# Mutational analysis of an antibody Fv against a Halobacteriales transcriptional regulator

The target was a transcriptional regulator from Halobacteriales, possibly a single domain of the full protein. Its site spanned helices, strands and a loop, mixing exposed tyrosines with basic and acidic side chains. All structures and effects reported here came from a structural model and, although plausible, have not been tested experimentally.

Target sequence: MAPDERDRDDETGQFTEEYPPDDFVAAIEADGGATGTKDVADAVGCSYELAYKKLRQMADDGTIDRRKVGNVNLWVVDDG

Starting Fv: VH: EVQLVESGGGLVQPGGSLRLSCAASGFTLKSYYISWVRQAPGKGLEWVASIDTYTGYTDYADSVKGRFTISADTSKNTAYLQMNSLRAEDTAVYYCAREDIDDITLLLWGQGTLVTVSS VL: DIQMTQSPSSLSASVGDRVTITCRASQDIYEVLAWYQQKPGKAPKLLIYSTSKLESGVPSRFSGSGSGTDFTLTISSLQPEDFATYYCQQFLDDTWTFGQGTKVEIK

A model of the two together, with the target as the first chain:
């Protein structure tokens, strides 16, 4: 049996802090305050999958907003 | 034991309505995407709808938009699929499935509930 | 919508054969591809996630490869219990799109 290669926190669903949220906010701000998941991933230097999960968590906690343009997510930082 | 259990399937006439339930046990539903995936007899898998159980954010396949509504009641640890204006092509086994928050796969599946839309 | 096209739609093979199933996406889906196995009367079972990573408990004869738009599931030595239908699946922007499936029959 292959070893379990997943390490998940299924009870809380929280991400590790390897990629801090401030890096994602900075990536969105650098792209004019709204950007797609792929562009955030490229700017942060992580996979699409990791960026999506992190951005979703940040939108869930109110750090950023999620908008849809057609079927595409745009992640948005408010200018206050 | 971690599981999802679907219920509420049955026989219904075209134009009718039905509500499916997806009860979670062994884990708390909140903070997961829950999806409904259907399979018509002898056919492949078709994603139907998903809900972010934390925010209530939803998305739907084009084939069901305006007719189906996905929802969740985290206090009852249950997701729902309200199906209105049913058509013969909605006949399928309906599965609910849970994604993992750290990975975008459908890891945990229920055993399915059959919906038959027939005169 | 992203279309996922599997090839072949069905195949027959002998125990011990190497079986290859391909999946093509209509646009770049990066590494976000999973493979599922479904046996008659059962719910689908996750085999491979993130293109090439085996789910716990999946036999090592299963492997996945590919990137971008072209992906492959390989069974290196087909076993009788591998009779099933196999589905690829992508996820971008909150939707799961499945391929149409590949039915594998044992001669």
């Amino acid at each position: 049996m292959a070893p379990d290669e997943r390490d998940r926190d299924d009870e809380t669903g929280q991400f590790t802090e390897e990629y801090p949220p401030d890096d994602f906010v900075a990536a969105i701000e650098a792209d004019g305050g709204a950007t797609g998941t792929k562009d955030v991933a490229d700017a942060v230097g992580c996979s699409y999958e990791l960026a999506y999960k992190k951005l979703r968590q940040m939108a869930d906690d109110g750090t950023i907003d999620r908008r849809k343009v057609g079927n595409v997510n745009l992640w948005v930082v408010d200018d206050g | 034991e971690v599981q999802l259990v679907e219920s509420g399937g049955g026989l219904v006439q075209p134009g009718g309505s039905l509500r499916l339930s997806c009860a979670a046990s062994g884990f708390t539903l909140k903070s997961y995407y829950i999806s409904w995936v259907r399979q018509a007899p002898g056919k492949g898998l078709e994603w139907v709808a998903s809900i972010d159980t934390y925010t209530g954010y939803t998305d739907y396949a084009d084939s069901v938009k305006g007719r189906f509504t996905i929802s969740a009641d985290t206090s009852k640890n249950t997701a729902y699929l309200q199906m209105n204006s049913l058509r013969a092509e909605d006949t399928a086994v309906y599965y609910c499935a849970r994604e993992d928050i750290d990975d975008i796969t459908l890891l945990l599946w229920g055993q399915g509930t059959l919906v038959t839309v027939s005169s | 919508d992203i279309q996922m096209t599997q090839s072949p739609s069905s195949l027959s093979a002998s125990v011990g054969d190497r079986v290859t199933i391909t999946c093509r996406a209509s646009q770049d889906i990066y590494e976000v591809l999973a493979w599922y196995q479904q046996k008659p009367g059962k719910a689908p079972k996750l085999l491979i996630y993130s293109t090439s990573k085996l789910e716990s408990g999946v036999p090592s004869r299963f492997s996945g490869s590919g990137s971008g738009t072209d992906f492959t599931l390989t069974i290196s030595s087909l076993q009788p219990e591998d009779f099933a239908t196999y589905y690829c699946q992508q996820f971008l922007d909150d939707t799961w799109t499945f391929g149409q499936g590949t039915k594998v029959e044992i001669k």

Residues were numbered sequentially along each chain. Initially, the light chain covered target Tyr48 and Tyr52 and reached the strand residues Val72 and Asn73, while the heavy chain faced target Lys53, Arg56 and Asp60. Both chains approached target Arg66 and Lys68. Each mutant was compared with the parent, the best design up to that point.

## 1. Mutations in CDR-H2, L1 and L3

Heavy-chain p.Thr53Pro with light-chain p.Val32Leu and p.Phe91Asn was predicted to weaken binding greatly. In the parent, Thr53 made no stable contact, while Val32 and Phe91 rested on target Tyr48 and Tyr52, respectively. The mutant could not be placed reliably, so contacts offered no explanation, although proline may have distorted CDR-H2.

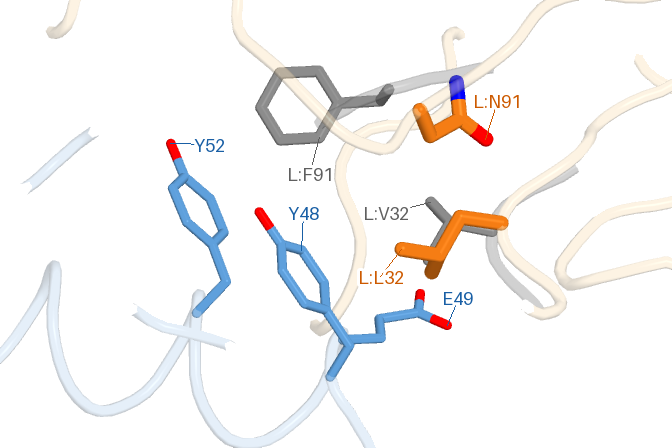
Light-chain p.Val32Leu and p.Phe91Asn overlaid on the parent's pose near target Tyr48, Glu49 and Tyr52, with old side chains gray, new ones orange and target residues blue. Here and below, any dashes link polar atoms that lie close in one sampled model; the text goes by what most predictions agree on, which may be fewer bonds.

## 2. Mutations in CDR-H2, L1 and L3

Heavy-chain p.Asp52Ser with light-chain p.Val32Leu and p.Phe91Asn improved predicted binding, and this mutant became the parent. Serine removed a negative charge beside target Asp60, which heavy-chain Tyr33 hydrogen-bonded in the shifted pose. Leu32 reached target Glu49 as well as Tyr48, whereas Asn91 gave up the packing on target Tyr52. Relieved repulsion plausibly helped, but no mutation was isolated. The first mutant's deficit evidently involved its proline, its retained Asp52, or both.

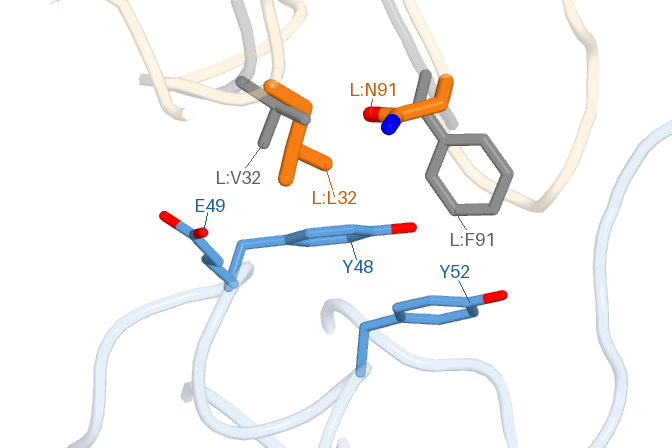
Light-chain p.Val32Leu and p.Phe91Asn near target Tyr48, Glu49 and Tyr52.

## 3. Mutations in CDR-H3 and L3

Heavy-chain p.Asp100Asn, p.Asp102Glu and p.Leu107Trp with light-chain p.Asp93Glu scored below the parent. Asn100 and Trp107 approached the target's N-terminal segment, and the longer Glu93 reached target Thr37. However, position 102 lost its backbone hydrogen bond to target Lys53, and heavy-chain Tyr33 left target Asp60. These losses may have outweighed the gains.

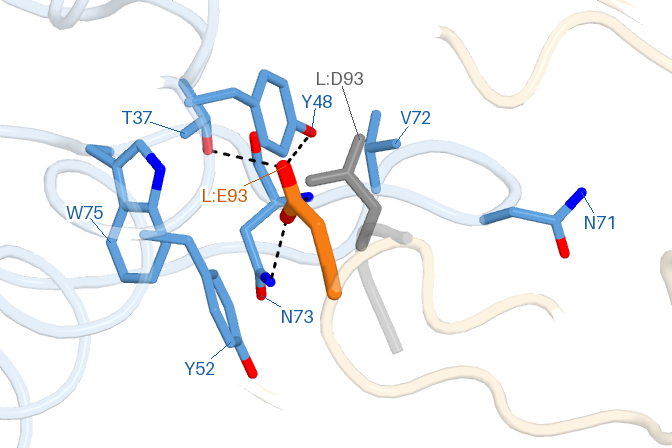
Light-chain p.Asp93Glu among target Thr37, Tyr48, Tyr52, Val72 and Asn73.

## 4. Mutation in CDR-H3

With heavy-chain p.Leu107Tyr, predicted binding was essentially unchanged. Leucine had no persistent contact, whereas tyrosine lay against target Arg6. Touching this peripheral segment apparently added little, and the parent was kept.

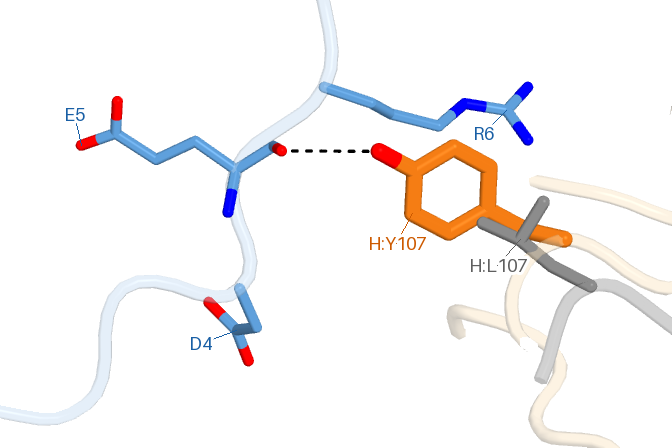
Heavy-chain p.Leu107Tyr near target Asp4, Glu5 and Arg6.

## 5. Mutations in CDR-H1, L1 and L3

Heavy-chain p.Tyr33Gln with light-chain p.Glu31Lys, p.Leu92Phe and p.Asp93Leu was predicted to diminish binding sharply, and no dependable pose emerged. Lys31 might have complemented target Glu49. However, the mutations also removed the side chains through which Tyr33 hydrogen-bonded target Asp60 and Arg66, and Leu92 and Asp93 engaged target Tyr48. Their effects could not be separated.

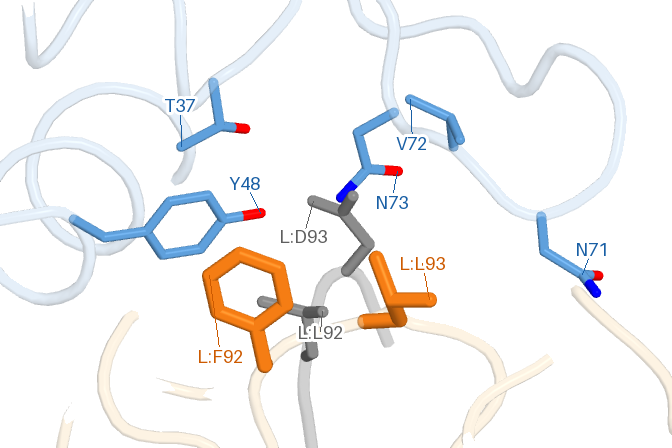
Light-chain p.Asp93Leu and p.Leu92Phe overlaid on the parent's pose near target Tyr48, Val72 and Asn73.

## 6. Mutations in CDR-H1, H3 and L3

Heavy-chain p.Tyr33Phe and p.Thr105Val with light-chain p.Leu92Ala reduced predicted binding. Phe33 still leaned on target Arg56 but, lacking a hydroxyl, no longer bonded to target Asp60 or Arg66. Ala92 exchanged packing on target Tyr48 for a backbone hydrogen bond, while position 105 remained out of contact. The lost hydroxyl or the lost packing could have been responsible.

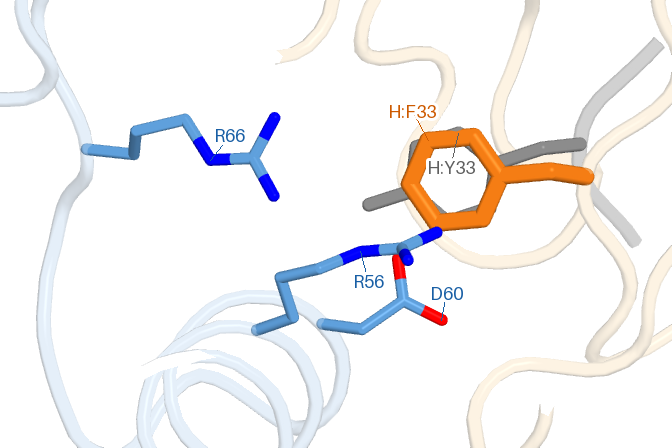
Heavy-chain p.Tyr33Phe near target Arg56, Asp60 and Arg66.

## 7. Mutation in CDR-H2

Heavy-chain p.Asp59His was predicted to be very harmful. Aspartate had formed a salt bridge with target Lys68, which the largely neutral histidine only grazed, and heavy-chain Tyr33 lost its hydrogen bonds to target Asp60 and Arg66. Although light-chain Asp94 took up Lys68, the result suggested that this basic strand needed an acid at heavy-chain position 59.

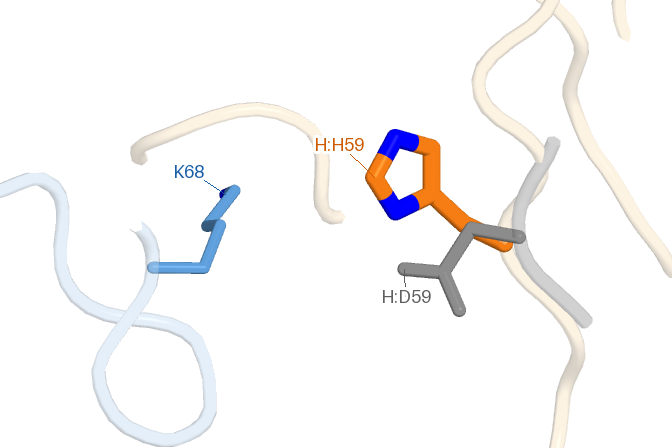
Heavy-chain p.Asp59His near target Lys68, with the parent overlaid on the mutant's pose.

## 8. Mutations in CDR-H1, H3 and L3

Heavy-chain p.Tyr33Leu, p.Arg98Tyr and p.Leu107Phe with light-chain p.Leu92Phe scored far below the parent. Arg98 and Leu107 had made no lasting contacts. Leu33 could not reproduce tyrosine's hydrogen bonds, and Phe92 added bulk where leucine had met target Tyr48. Without a trustworthy pose, both explanations remained conjectural.

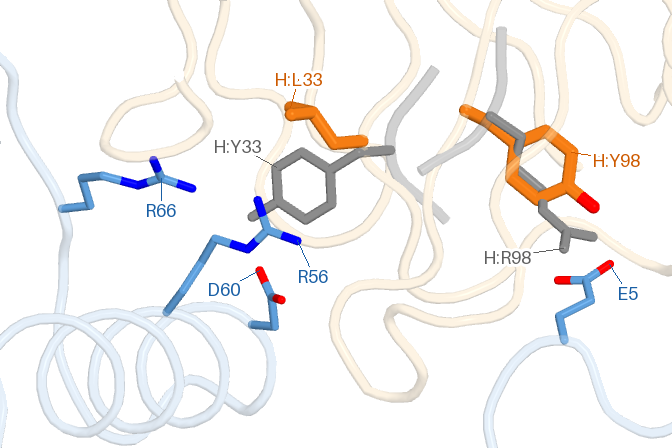
Heavy-chain p.Tyr33Leu and p.Arg98Tyr overlaid on the parent's pose near target Glu5, Arg56, Asp60 and Arg66.

## 9. Mutation in CDR-H3

Heavy-chain p.Asp103Asn was predicted to be harmless but brought no benefit, so it was not retained. Aspartate had paired with target Arg6 and Lys53 while lying near target Glu49; asparagine merely brushed Lys53. Lost attraction and relieved repulsion may have cancelled out.

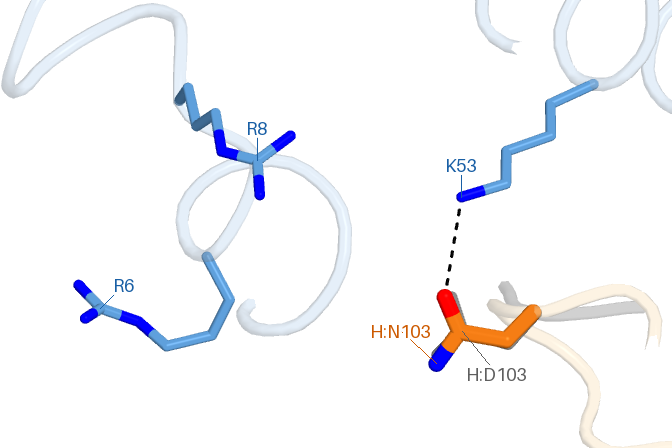
Heavy-chain p.Asp103Asn near target Arg6, Arg8 and Lys53.

## 10. Mutations in CDR-H2, H3 and L3

Heavy-chain p.Tyr54Ser and p.Ile104Leu with light-chain p.Asp94Asn were together predicted to weaken binding. Ser54 largely withdrew from target Asp60, while Leu104 preserved the packing on target Tyr52 and Lys53. Asn94 still made hydrogen bonds but forfeited the salt bridges to target Arg56 and Arg66. Neutralizing an acid between arginines was a plausible, though unisolated, cause.

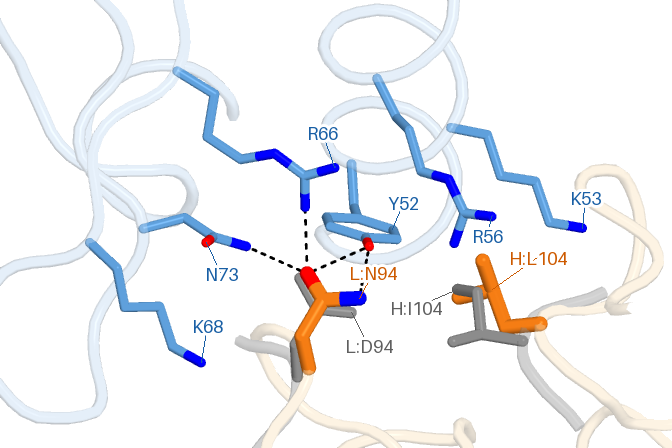
Light-chain p.Asp94Asn and heavy-chain p.Ile104Leu near target Tyr52, Lys53, Arg56 and Arg66.

## 11. Mutation in CDR-H1

Heavy-chain p.Tyr33Asp markedly reduced predicted binding and left the pose unresolved. Tyrosine had spanned target Arg56, Asp60 and Arg66. Aspartate might have suited the arginines, but it was probably too short to replace the ring's packing and may have been repelled by Asp60.

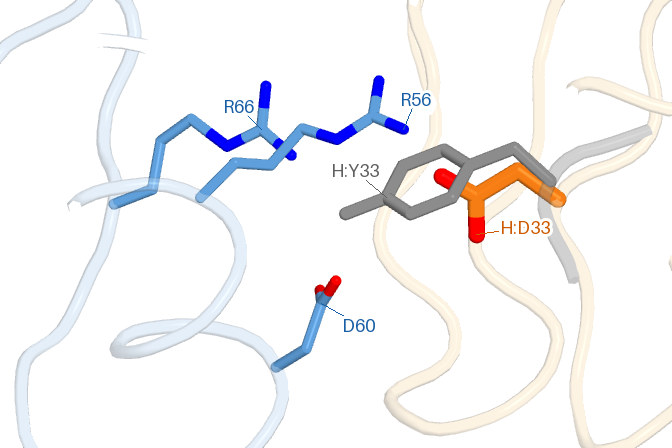
Heavy-chain p.Tyr33Asp overlaid on the parent's pose near target Arg56, Asp60 and Arg66.

## 12. Mutations in CDR-H3 and L3

Heavy-chain p.Ile104Leu with light-chain p.Asp93Glu, p.Asp94Asn and p.Thr95Pro scored far below the parent, with no convincing pose. The consecutive light-chain residues had engaged target Tyr48, Tyr52, Arg56 and the strand region from Arg66 to Asn73. Leu104 had preserved packing earlier, so lost charge or an altered CDR-L3 backbone seemed likelier causes.

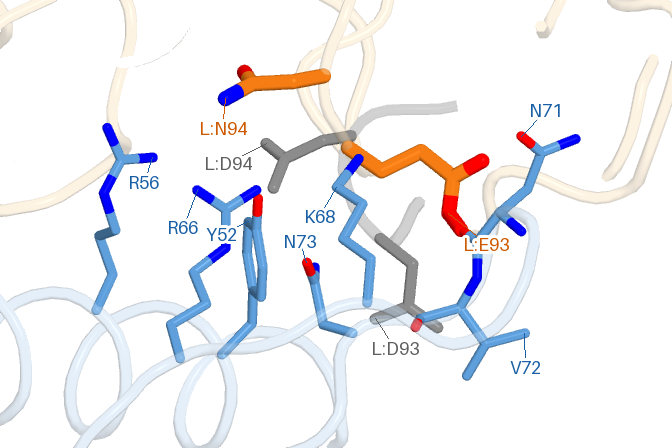
Light-chain p.Asp93Glu and p.Asp94Asn near target Tyr52, Arg56, Arg66, Lys68 and Asn73.

## 13. Mutations in CDR-H2, H3, L1 and L3

Heavy-chain p.Tyr57Met and p.Ile101Leu with light-chain p.Glu31Ile and p.Leu92Trp were predicted to diminish binding severely. Ile101 had lacked stable contacts, and Glu31 had sat near target Glu49. Removing the Tyr57 ring from target Arg66 or crowding target Tyr48 with tryptophan could have been costly, but the pose was too uncertain to tell.

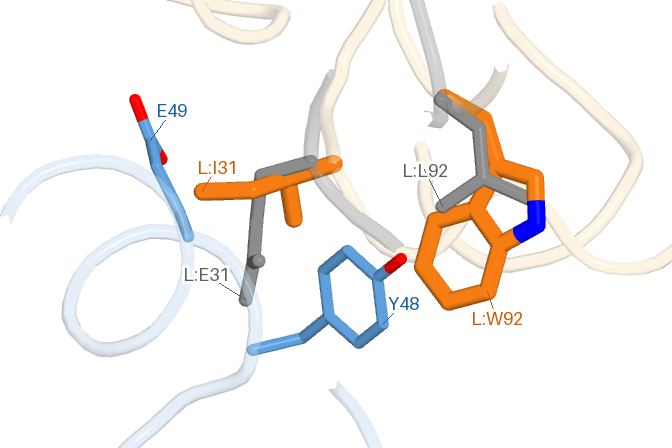
Light-chain p.Leu92Trp and p.Glu31Ile overlaid on the parent's pose near target Tyr48 and Glu49.

## 14. Mutation in CDR-H1

Heavy-chain p.Tyr33Arg was predicted to boost binding substantially and gave the new parent. Arginine retained the packing on target Arg56 and replaced the hydrogen bond to target Asp60 with a salt bridge. As the pose shifted, heavy-chain Ser52 bonded to Asp60, and heavy-chain Tyr54 and Tyr57 reached target Asp61 and Ala59, although some CDR-L3 contacts lapsed. Pairing with Asp60 apparently outweighed the nearby positive charges of target Arg56 and Arg66.

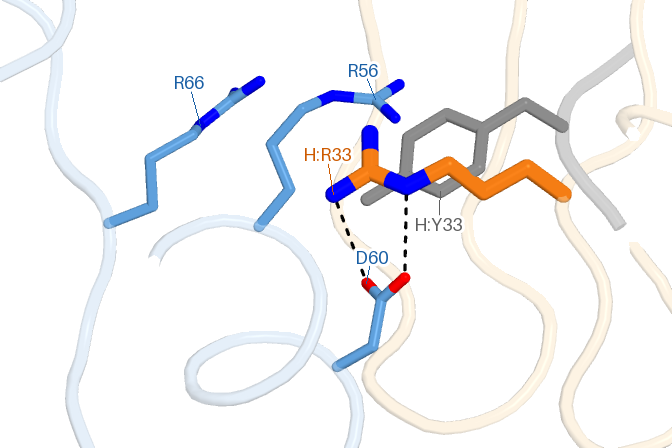
Heavy-chain p.Tyr33Arg near target Arg56, Asp60 and Arg66.

## 15. Mutation in CDR-L1

Light-chain p.Glu31Gly left predicted binding about the same, and the parent stood. Glycine removed the negative charge near target Glu49 without making a contact of its own, suggesting that this repulsion had cost little.

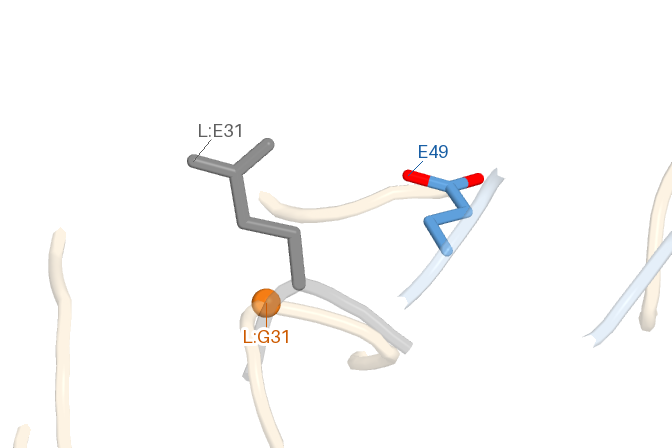
Light-chain p.Glu31Gly near target Glu49.

## 16. Mutation in CDR-L3

Light-chain p.Leu92Tyr was predicted to be harmful. Both side chains rested on target Tyr48, and the contacts explained little beyond heavy-chain Tyr57 leaving target Ala59. Together with the earlier phenylalanine and tryptophan mutants, this suggested that aromatic bulk fitted poorly here.

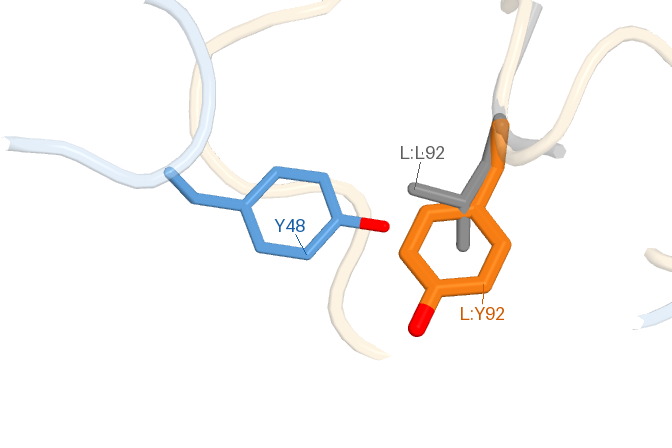
Light-chain p.Leu92Tyr near target Tyr48, with the parent overlaid on the mutant's pose.

## 17. Mutations in CDR-H1, H2, L1 and L3

Heavy-chain p.Lys30Ser and p.Tyr54Gly with light-chain p.Glu31Gly and p.Leu92Ile were predicted to strengthen binding, and this mutant became the parent. Ser30, Gly54 and Gly31 made no stable contacts, so Tyr54's packing on target Asp60 and Asp61 appeared dispensable. Ile92 kept the packing on target Tyr48 and added a backbone hydrogen bond to it, while light-chain Tyr30 settled against target Lys38. A better fit around Tyr48 was plausible, but only p.Glu31Gly had been tested alone, with little effect.

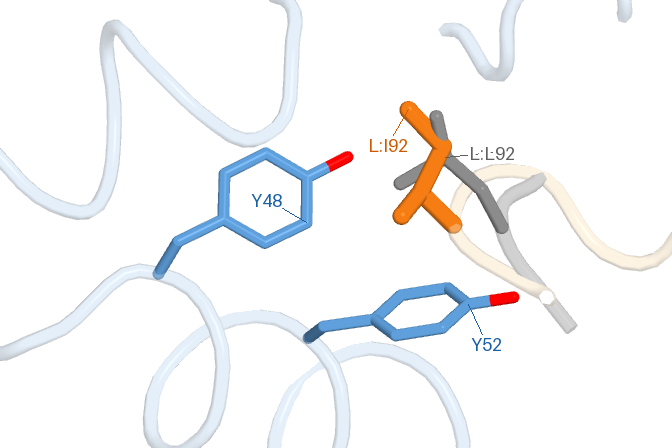
Light-chain p.Leu92Ile near target Tyr48 and Tyr52.

## 18. Mutations in CDR-H2 and L3

Heavy-chain p.Tyr57Lys and p.Asp59Trp with light-chain p.Asp93Glu greatly reduced predicted binding. In a shifted pose, Lys57 and Glu93 formed salt bridges with target Asp65 and Lys68, respectively. However, position 57 lost its packing on target Ala59 and Arg66, and position 93 left target Val72 and Asn73. Trp59 also abandoned the salt bridges to target Arg66 and Lys68, consistent with the earlier cost of removing this acid.

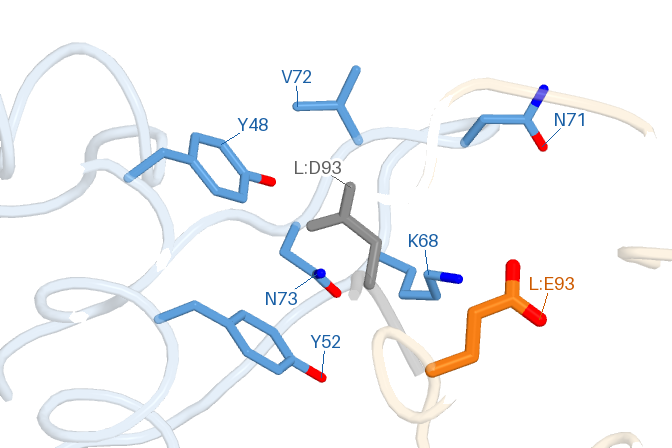
Light-chain p.Asp93Glu near target Tyr52, Lys68, Val72 and Asn73.

## The best design and the target's preferences

Mutant 17 was the best design, with a confidently modelled interface and predicted binding far above that of the starting Fv. It carried heavy-chain p.Lys30Ser, p.Tyr33Arg, p.Asp52Ser and p.Tyr54Gly, and light-chain p.Glu31Gly, p.Val32Leu, p.Phe91Asn and p.Leu92Ile.

Final Fv: VH: EVQLVESGGGLVQPGGSLRLSCAASGFTLSSYRISWVRQAPGKGLEWVASISTGTGYTDYADSVKGRFTISADTSKNTAYLQMNSLRAEDTAVYYCAREDIDDITLLLWGQGTLVTVSS VL: DIQMTQSPSSLSASVGDRVTITCRASQDIYGLLAWYQQKPGKAPKLLIYSTSKLESGVPSRFSGSGSGTDFTLTISSLQPEDFATYYCQQNIDDTWTFGQGTKVEIK

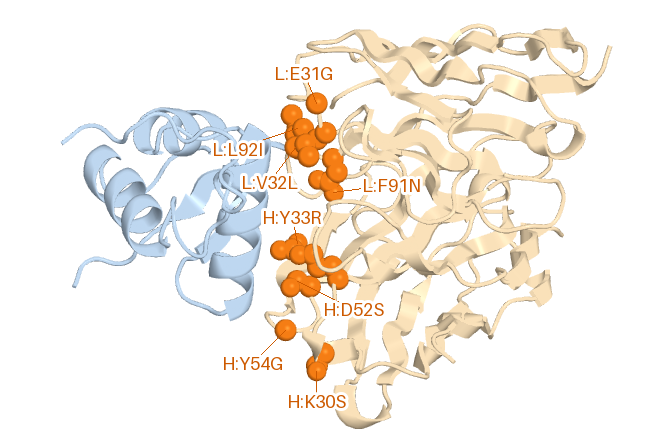
The final complex, with the target pale blue, the Fv pale orange and side chains differing from the start as orange spheres.

Most clearly, the predictions favored arginine at heavy-chain 33, facing target Asp60, and aspartate at heavy-chain 59, facing target Arg66 and Lys68. Combined mutants lent weaker support to a small neutral residue at heavy-chain 52, tyrosine at heavy-chain 57, and aspartates at light-chain 93 and 94 against the target's strands and arginines. Around target Tyr48 and Tyr52, the favored designs used aliphatic side chains at light-chain 32 and 92 and heavy-chain 104, with a hydrogen-bonding asparagine at light-chain 91.

Peripheral packing from heavy-chain 107 and charge removal near target Glu49 offered little predicted gain. The predictions argued against acids facing target Asp60, aromatic rings at light-chain 92, and loss of the carboxylates that met the target's basic strand.